# Editing an antibody against the BAG4 BAG domain

The target is the BAG domain of mouse BAG family molecular chaperone regulator 4. Its site is largely helical, with hydrophobic side chains lying among lysines and glutamates.

Target sequence: SIKKIIHVLEKVQFLEQEVEEFVGKKTDKAYWLLEEMLTKELLELDSVETGGQDSVRQARKEAVCKIQAILEKLEKKG

Starting antibody Fv: VH: QVQLVQSGAEVKKPGASVKVSCKAFGYTETFILMHWVRQAPGQGLEWVGWILVPIGETNYAQKFQGRVTMTRDTSISTAYMELSRLRSDDTAVYYCAREDVLKPEETIWGQGTMVTVSS VL: DIQMTQSPSSVSASVGDRVTIACRASESISDDLNWYQQRPGKAPQLLIYAADNLQSGVPSRFSGSGSGTDFTLTINSLQPEDFATYYCQQDYTLPLTFGGGTKLEIK

Computed backbone of the complex, before any changes:
Amino acid sequence: SIKKIIHVLEKVQFLEQEVEEFVGKKTDKAYWLLEEMLTKELLELDSVETGGQDSVRQARKEAVCKIQAILEKLEKKG
Amino acid sequence: QVQLVQSGAEVKKPGASVKVSCKAFGYTETFILMHWVRQAPGQGLEWVGWILVPIGETNYAQKFQGRVTMTRDTSISTAYMELSRLRSDDTAVYYCAREDVLKPEETIWGQGTMVTVSS
Amino acid sequence: DIQMTQSPSSVSASVGDRVTIACRASESISDDLNWYQQRPGKAPQLLIYAADNLQSGVPSRFSGSGSGTDFTLTINSLQPEDFATYYCQQDYTLPLTFGGGTKLEIK
């Protein structure tokens, strides 16, 4: 469970960098691909079962918040 | 310039699996999609799927979902496509193609790998 | 899935001729249309991207036009090396799909 969340965050690190550097429009392929990949990672986190462990629940919550912030930043740039 | 070199031809029996490799040379890798496209003898081009190289995320055409796995090893600049439960109509040349999402004019193709599935 | 229909499926022409190849998408794909050239026994090569942008090194006798659902590839003053099969491909939505190809043969 935690390992799955860490794997998501590693992928998100790359996506965050590309969002920071993004210049363009919502119709650009780069915009669409970044949005799609970030959305896929949100869905991946939604499938993580916490098993009642607070540490897993908190880690998942923080990851979700991070991805949502990145998606918001991307939206403002497009 | 980047070049793509694919693994050699394969002959397989129905029900087997095949794994094709695609190694990139002259690498400056950033926002890269590696596509896999196949062509049956005398037929047109068919998109199999892609992998977003930096993070390993994939998308497959529906007809291959469940039979294809695309992976990559960034340490040796190599992408892989594995196709399982082979049947005779999987006989085709399989191409990798490298697309730089930010520079589509620099898309390049590998030389192709012939996969023959026969009983 | 977006179906790409090419016409004609084959065409015979002479060196020096002008040839136009059509590609129609089953729904709008904006200008997200690529053209590929494939010589016999060789890998495809990107010719035109985003409907009308030439790949590096492609001769100016090649041009693309269109948007939405109807696209054309035009080759002015055919050369011997232009006899090949040409494919359109939409890059608008997954799965990516190709046209059936147009084989350009010497008359």

All structures, and all verdicts on binding, come from computation rather than measurement. Binder residues are marked VH or VL, and numbering runs sequentially along each chain. Each design is compared with its parent, the best design so far.

## VH M34S/P54Q/L102W

VH M34 makes no steady contact, VH P54 rests on target F14, and VH L102 grazes target A30. What follows from serine, glutamine and tryptophan here?

Predicted binding is essentially unchanged, so the parent stays. VH Q54 still meets target F14, while VH W102 hydrogen-bonds to target E18 and lies against F22 and A30. Losses elsewhere, including VH I55 against target M37, may offset these gains.

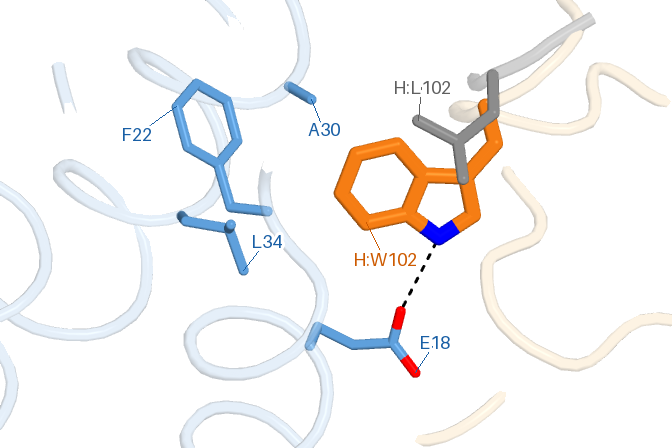
VH L102W beside target E18, F22, A30 and L34, with the old side chain gray, the new orange and the target blue. Each close-up shows one of several predicted models, with close polar atoms joined by dashes; the description keeps to bonds found in a majority of the models.

## VH L33Q/V101F and VL L94M

VH L33, VH V101 and VL L94 touch target L33, A30 and W32, respectively. How does replacing all three fare?

Computed binding goes down sharply, and the edits are dropped. No reliable pose emerges. Polar glutamine or bulky phenylalanine may fit this hydrophobic surface poorly, but neither is tested alone.

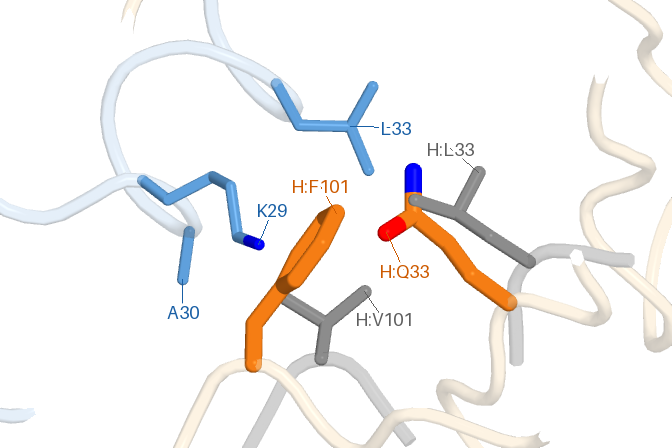
VH L33Q/V101F with target K29, A30 and L33.

## VH F31R/P54I

VH F31, in CDR-H1, nestles among target F14, E18, A30, L33 and L34, and VH P54 also meets target F14. What do arginine and isoleucine do?

The calculation strongly disfavors the pair, and the parent stands. The binder cannot be placed with confidence, so blaming the lost aromatic ring is only an inference.

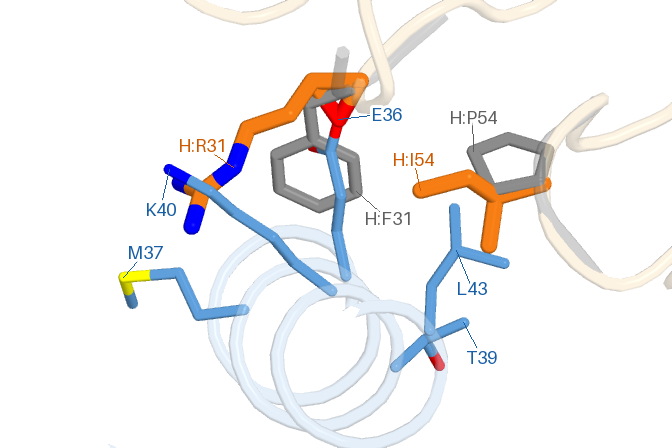
VH F31R/P54I, parent superimposed, with target E36, M37, T39, K40 and L43.

## VL D91G

VL D91, in CDR-L3, forms a salt bridge with target K29. What happens when glycine removes the side chain?

Predicted binding is improved, and this design becomes the parent. VL G91 has no steady contact, so contacts do not explain the gain. Since VH E99 already pairs with target K29, another carboxylate may not repay the cost of shedding its water.

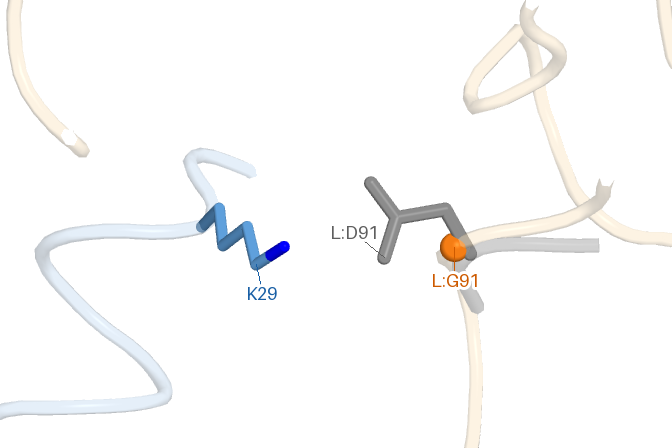
VL D91G with target K29.

## VH P54A and VL I29V/Y92R

VH P54 lies on target F14, whereas VL I29 and Y92 have no regular partner. How do alanine, valine and arginine compare?

The design is slightly superior by the score, and all three edits carry forward. VH A54 keeps target F14, and VL R92 brushes target T27 and W32. VH W50 gains target L33 as VH I55 loses target M37. No single edit can take the credit.

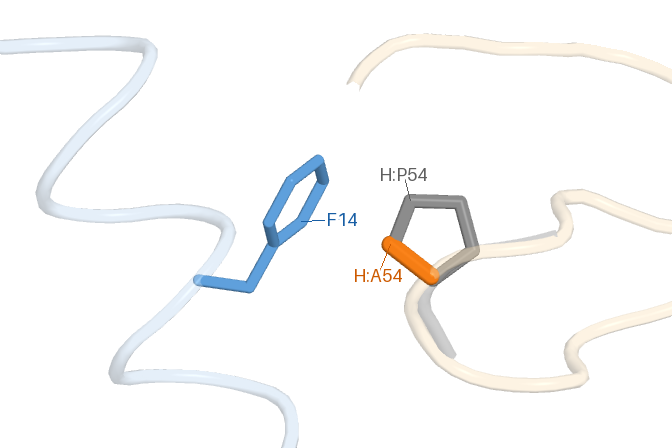
VH P54A with target F14.

## VH L102N and VL S30L

VH L102 skims target E18 and A30, and VL S30 has no lasting contact. What comes of asparagine in CDR-H3 and leucine in CDR-L1?

Computed binding goes up slightly, making this the parent. VH N102 skims the same residues, while VL L30 settles against target T27. Either the added packing or a polar group near the glutamate could help.

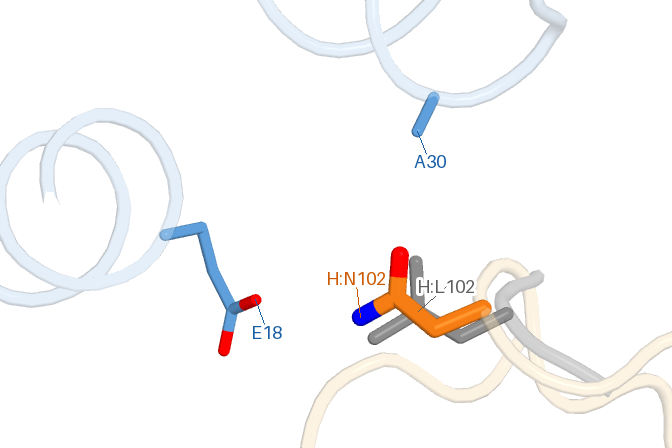
VH L102N with target E18 and A30.

## VL L96V

VL L96, in CDR-L3, does not steadily touch the target. Does shortening it to valine matter?

Predicted binding is about the same, and the parent is retained. VL V96 also lacks a partner. VH W50 trades target K29 and W32 for M37, suggesting an indirect adjustment with little net effect.

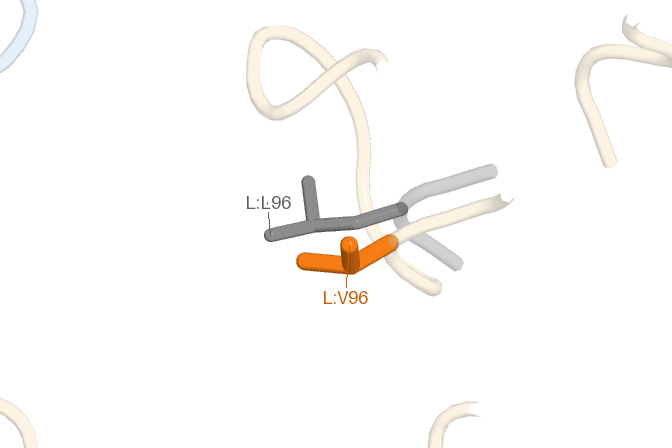
VL L96V, with no target residue near enough to draw.

## VH I55E

VH I55, in CDR-H2, sits against target K11, F14 and L15. What does glutamate do here?

Predicted binding is greatly reduced, so isoleucine stays. In a different pose, VH E55 lies against target K40 and near the like-charged E36. A carboxylate probably suits the greasy patch at target F14 and L15 poorly.

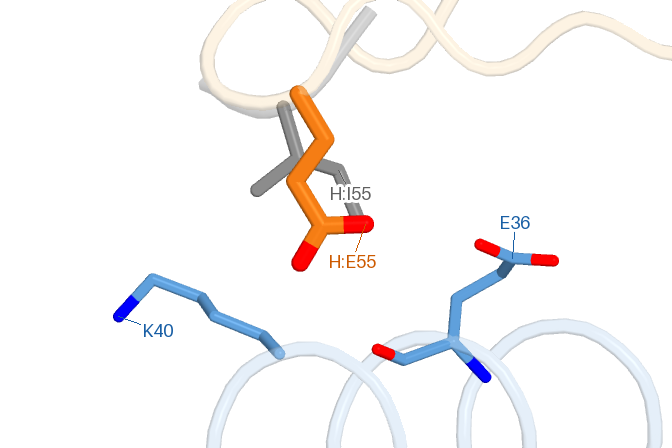
VH I55E, parent superimposed, with target E36 and K40.

## VH D100N and VL D32L/Q55K

None of these positions holds a steady contact. What is the effect of removing two acids and adding a lysine?

The calculation favors neither design, so the parent remains. VL L32 reaches target K29 and VH N102 hydrogen-bonds to target E18, but VH I55 loses target L15 and VH E57 loses target M37. Gains and losses may cancel.

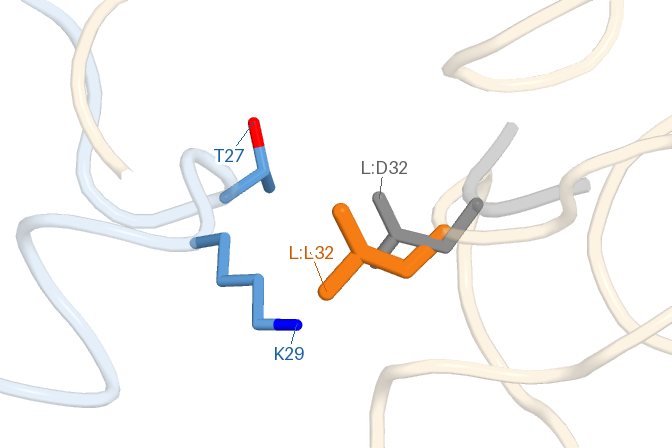
VL D32L with target T27 and K29.

## VH T30F/F31R/A54M

VH T30 grazes target F14, VH A54 rests on it, and VH F31 spans the patch from target F14 to L34. How do phenylalanine at 30, arginine at 31 and methionine at 54 fare?

Computed binding is roughly level, and the edits are not kept. The pose changes: VH R31 forms a salt bridge with target E18 and leans on target M37, which VH M54 brushes, while VH F30 has no steady partner. The new charge pair may compensate for the ring, although arginine brought no such result alongside VH P54I.

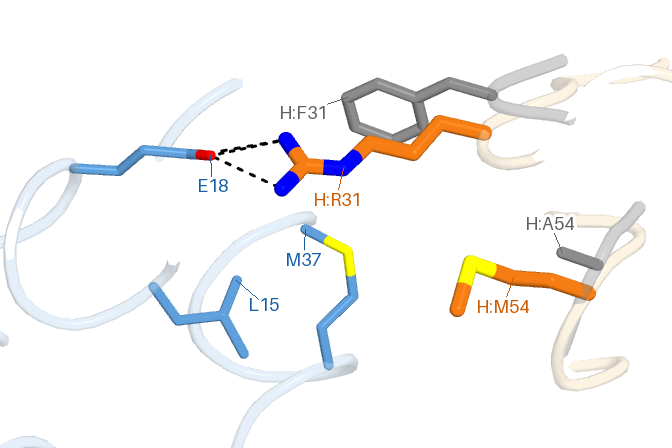
VH F31R/A54M, parent superimposed, with target L15, E18 and M37.

## VH F31V

The ring of VH F31 touches target F14, E18, A30, L33 and L34. How does a smaller hydrophobic residue compare?

Valine is inferior by the score and is discarded. Of those partners it keeps only target E18, and packing around target K29 also thins. This pose seems to need the ring's reach as well as its hydrophobicity.

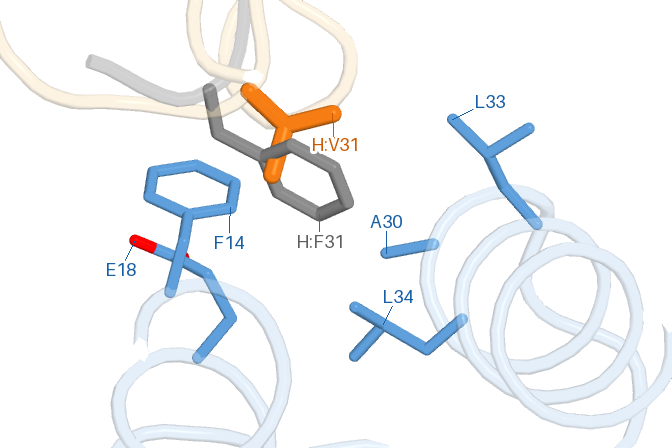
VH F31V with target F14, E18, A30, L33 and L34.

## VL D32L/T93S

Neither VL D32 nor VL T93 consistently meets the target. What do leucine and serine change?

Predicted binding is effectively unchanged, leaving the parent in place. VL L32 again reaches target K29, but VH W50 loses that lysine and VH F31 loses target A30. The packing appears mainly to be redistributed.

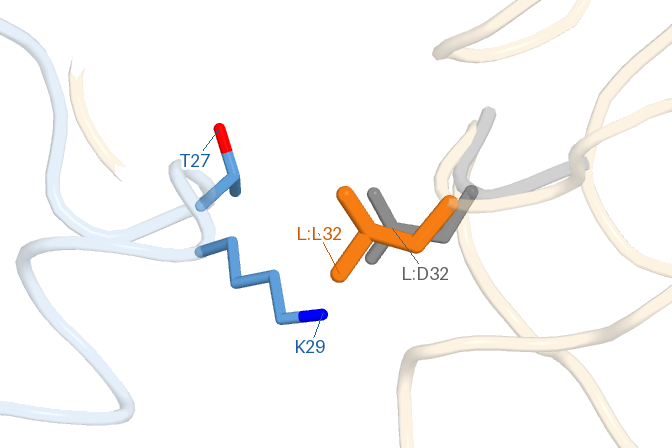
VL D32L with target T27 and K29.

## VH N102L and VL Q55K/G91D

VH N102 lightly touches target E18 and A30, VL G91 just reaches target K29, and VL Q55 has no steady partner. What if two starting residues return alongside a lysine?

Computed binding goes down steeply, and the parent stays. The binder shifts, with VH L102 on target F14 and VL D91 again bridging to target K29. The result fits the earlier preference for glycine at VL 91, though the edits cannot be separated here.

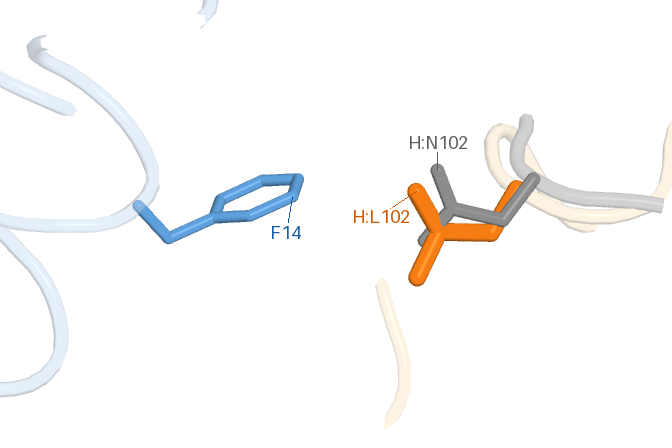
VH N102L, parent superimposed, with target F14.

## VH T30D

VH T30 makes only glancing contact with target F14. What does a negative charge do there?

The calculation disfavors it, and it is set aside. VH D30 forms salt bridges with target K11 and K40, but in a different pose. These charge pairs may be worth less than the arrangement they replace.

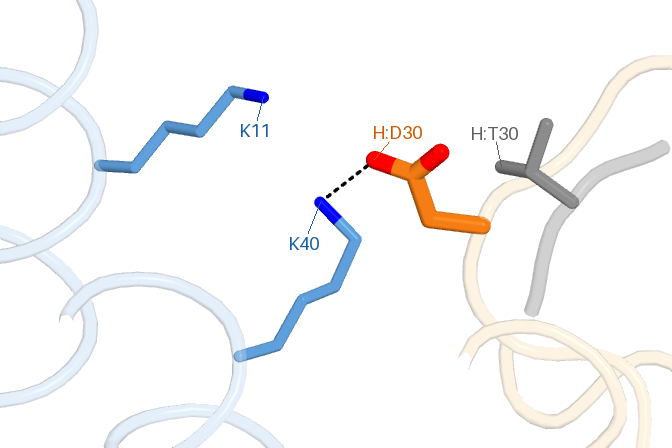
VH T30D, parent superimposed, with target K11 and K40.

## VH L52K/A54M/V101E

VH L52 covers target M37, VH A54 meets target F14, and VH V101 lies on target A30 and L33. How do lysine, methionine and glutamate perform?

The design is far inferior by the score and is not kept. With no trustworthy pose, the cause is uncertain, but placing charges against hydrophobic partners is a plausible one.

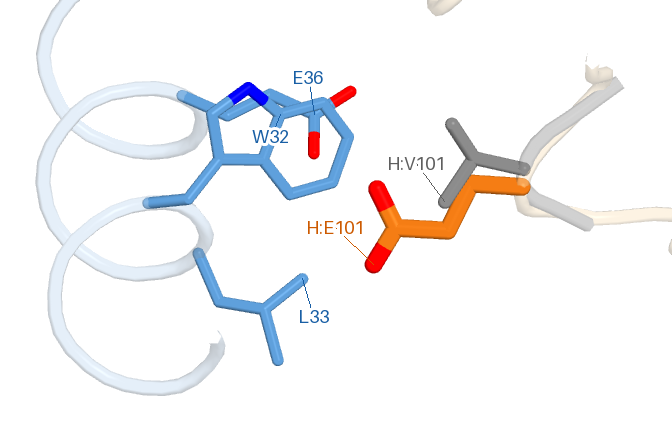
VH V101E, parent superimposed, with target W32, L33 and E36.

## VH T30G

VH T30 sits at the fringe of target F14. What follows from removing its side chain?

Predicted binding is slightly improved, giving a new parent. VH G30 still grazes target F14, and VH N102 gains a hydrogen bond to target E18. VH T58 loses its backbone hydrogen bond to target K40, and VH V101 loses target L33. Glycine may let CDR-H1 settle more comfortably.

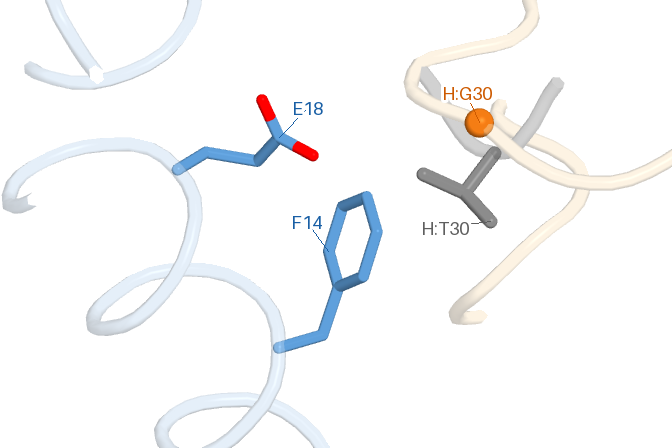
VH T30G with target F14 and E18.

## VL V29I

VL V29, in CDR-L1, has no stable target contact. Does restoring isoleucine make a difference?

Computed binding holds about steady, and valine stays. VL I29 has no partner either, although VH L52 and E57 add some packing. The position appears to tolerate either branched residue.

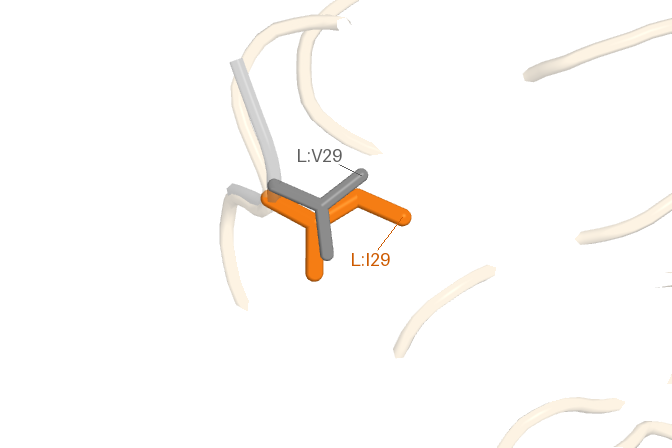
VL V29I, with no target residue near enough to draw.

## VH I55L

VH I55 presses against target K11, F14 and L15. How does its isomer leucine compare?

Predicted binding is reduced, so the parent stands. VH L55 keeps the same partners, but VH L33 loses target L33 and VH L52 loses target M37, even as VH V101 regains target L33. Different branching may disturb the surrounding fit.

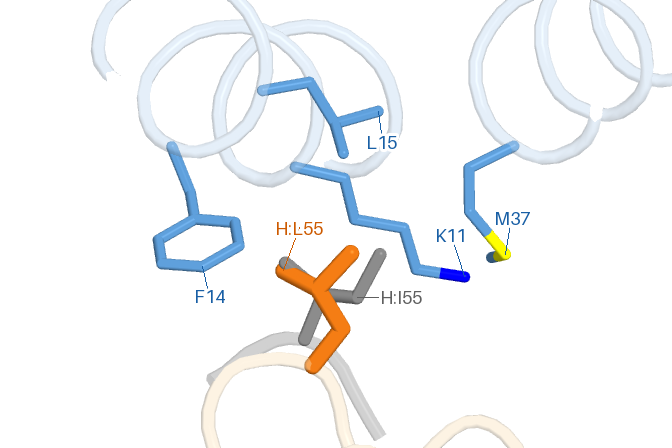
VH I55L with target K11, F14, L15 and M37.

## The resulting design

The best design carries VH T30G/P54A/L102N and VL I29V/S30L/D91G/Y92R. Its predicted binding is greatly improved over the start, and its interface is modelled with confidence.

Final sequence: VH: QVQLVQSGAEVKKPGASVKVSCKAFGYTEGFILMHWVRQAPGQGLEWVGWILVAIGETNYAQKFQGRVTMTRDTSISTAYMELSRLRSDDTAVYYCAREDVNKPEETIWGQGTMVTVSS VL: DIQMTQSPSSVSASVGDRVTIACRASESVLDDLNWYQQRPGKAPQLLIYAADNLQSGVPSRFSGSGSGTDFTLTINSLQPEDFATYYCQQGRTLPLTFGGGTKLEIK

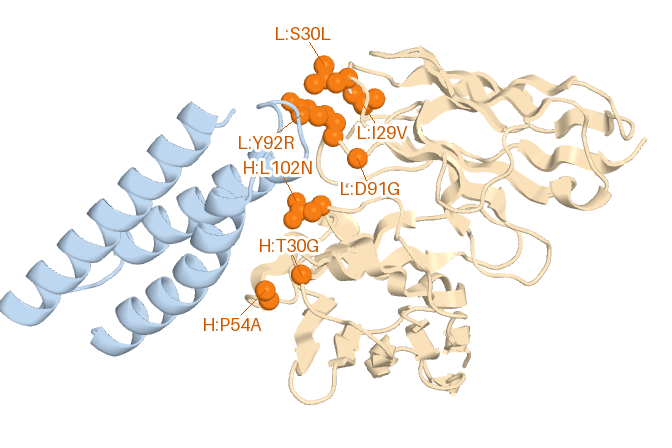
The final complex, target pale blue and binder pale orange, with side chains that differ from the start as orange spheres.

## What this target wants

The predictions favor a hydrophobic core built from VH. Aromatic VH F31 covers target F14, A30, L33 and L34, while VH W50 meets target K29, W32 and L33. VH 55 prefers isoleucine, even over leucine, against target K11, F14 and L15. Aliphatic VH L33, L52, A54 and V101 complete the surface.

Around this core, the favored design pairs VH E57 with target K11, VH E99 with target K29 and VH N102 with target E18. VL L30 rests on target T27, whose backbone hydrogen-bonds to VL R92. Glycine is favored at VL 91 and, slightly, at VH 30.

The calculations argue against shrinking VH F31, against acids at VH 30, VH 55 or VL 91, and, less certainly, against polar or charged replacements at VH 33, 52 and 101. They give no automatic reward for an extra salt bridge, and tend to favor edits that leave the hydrophobic core seated.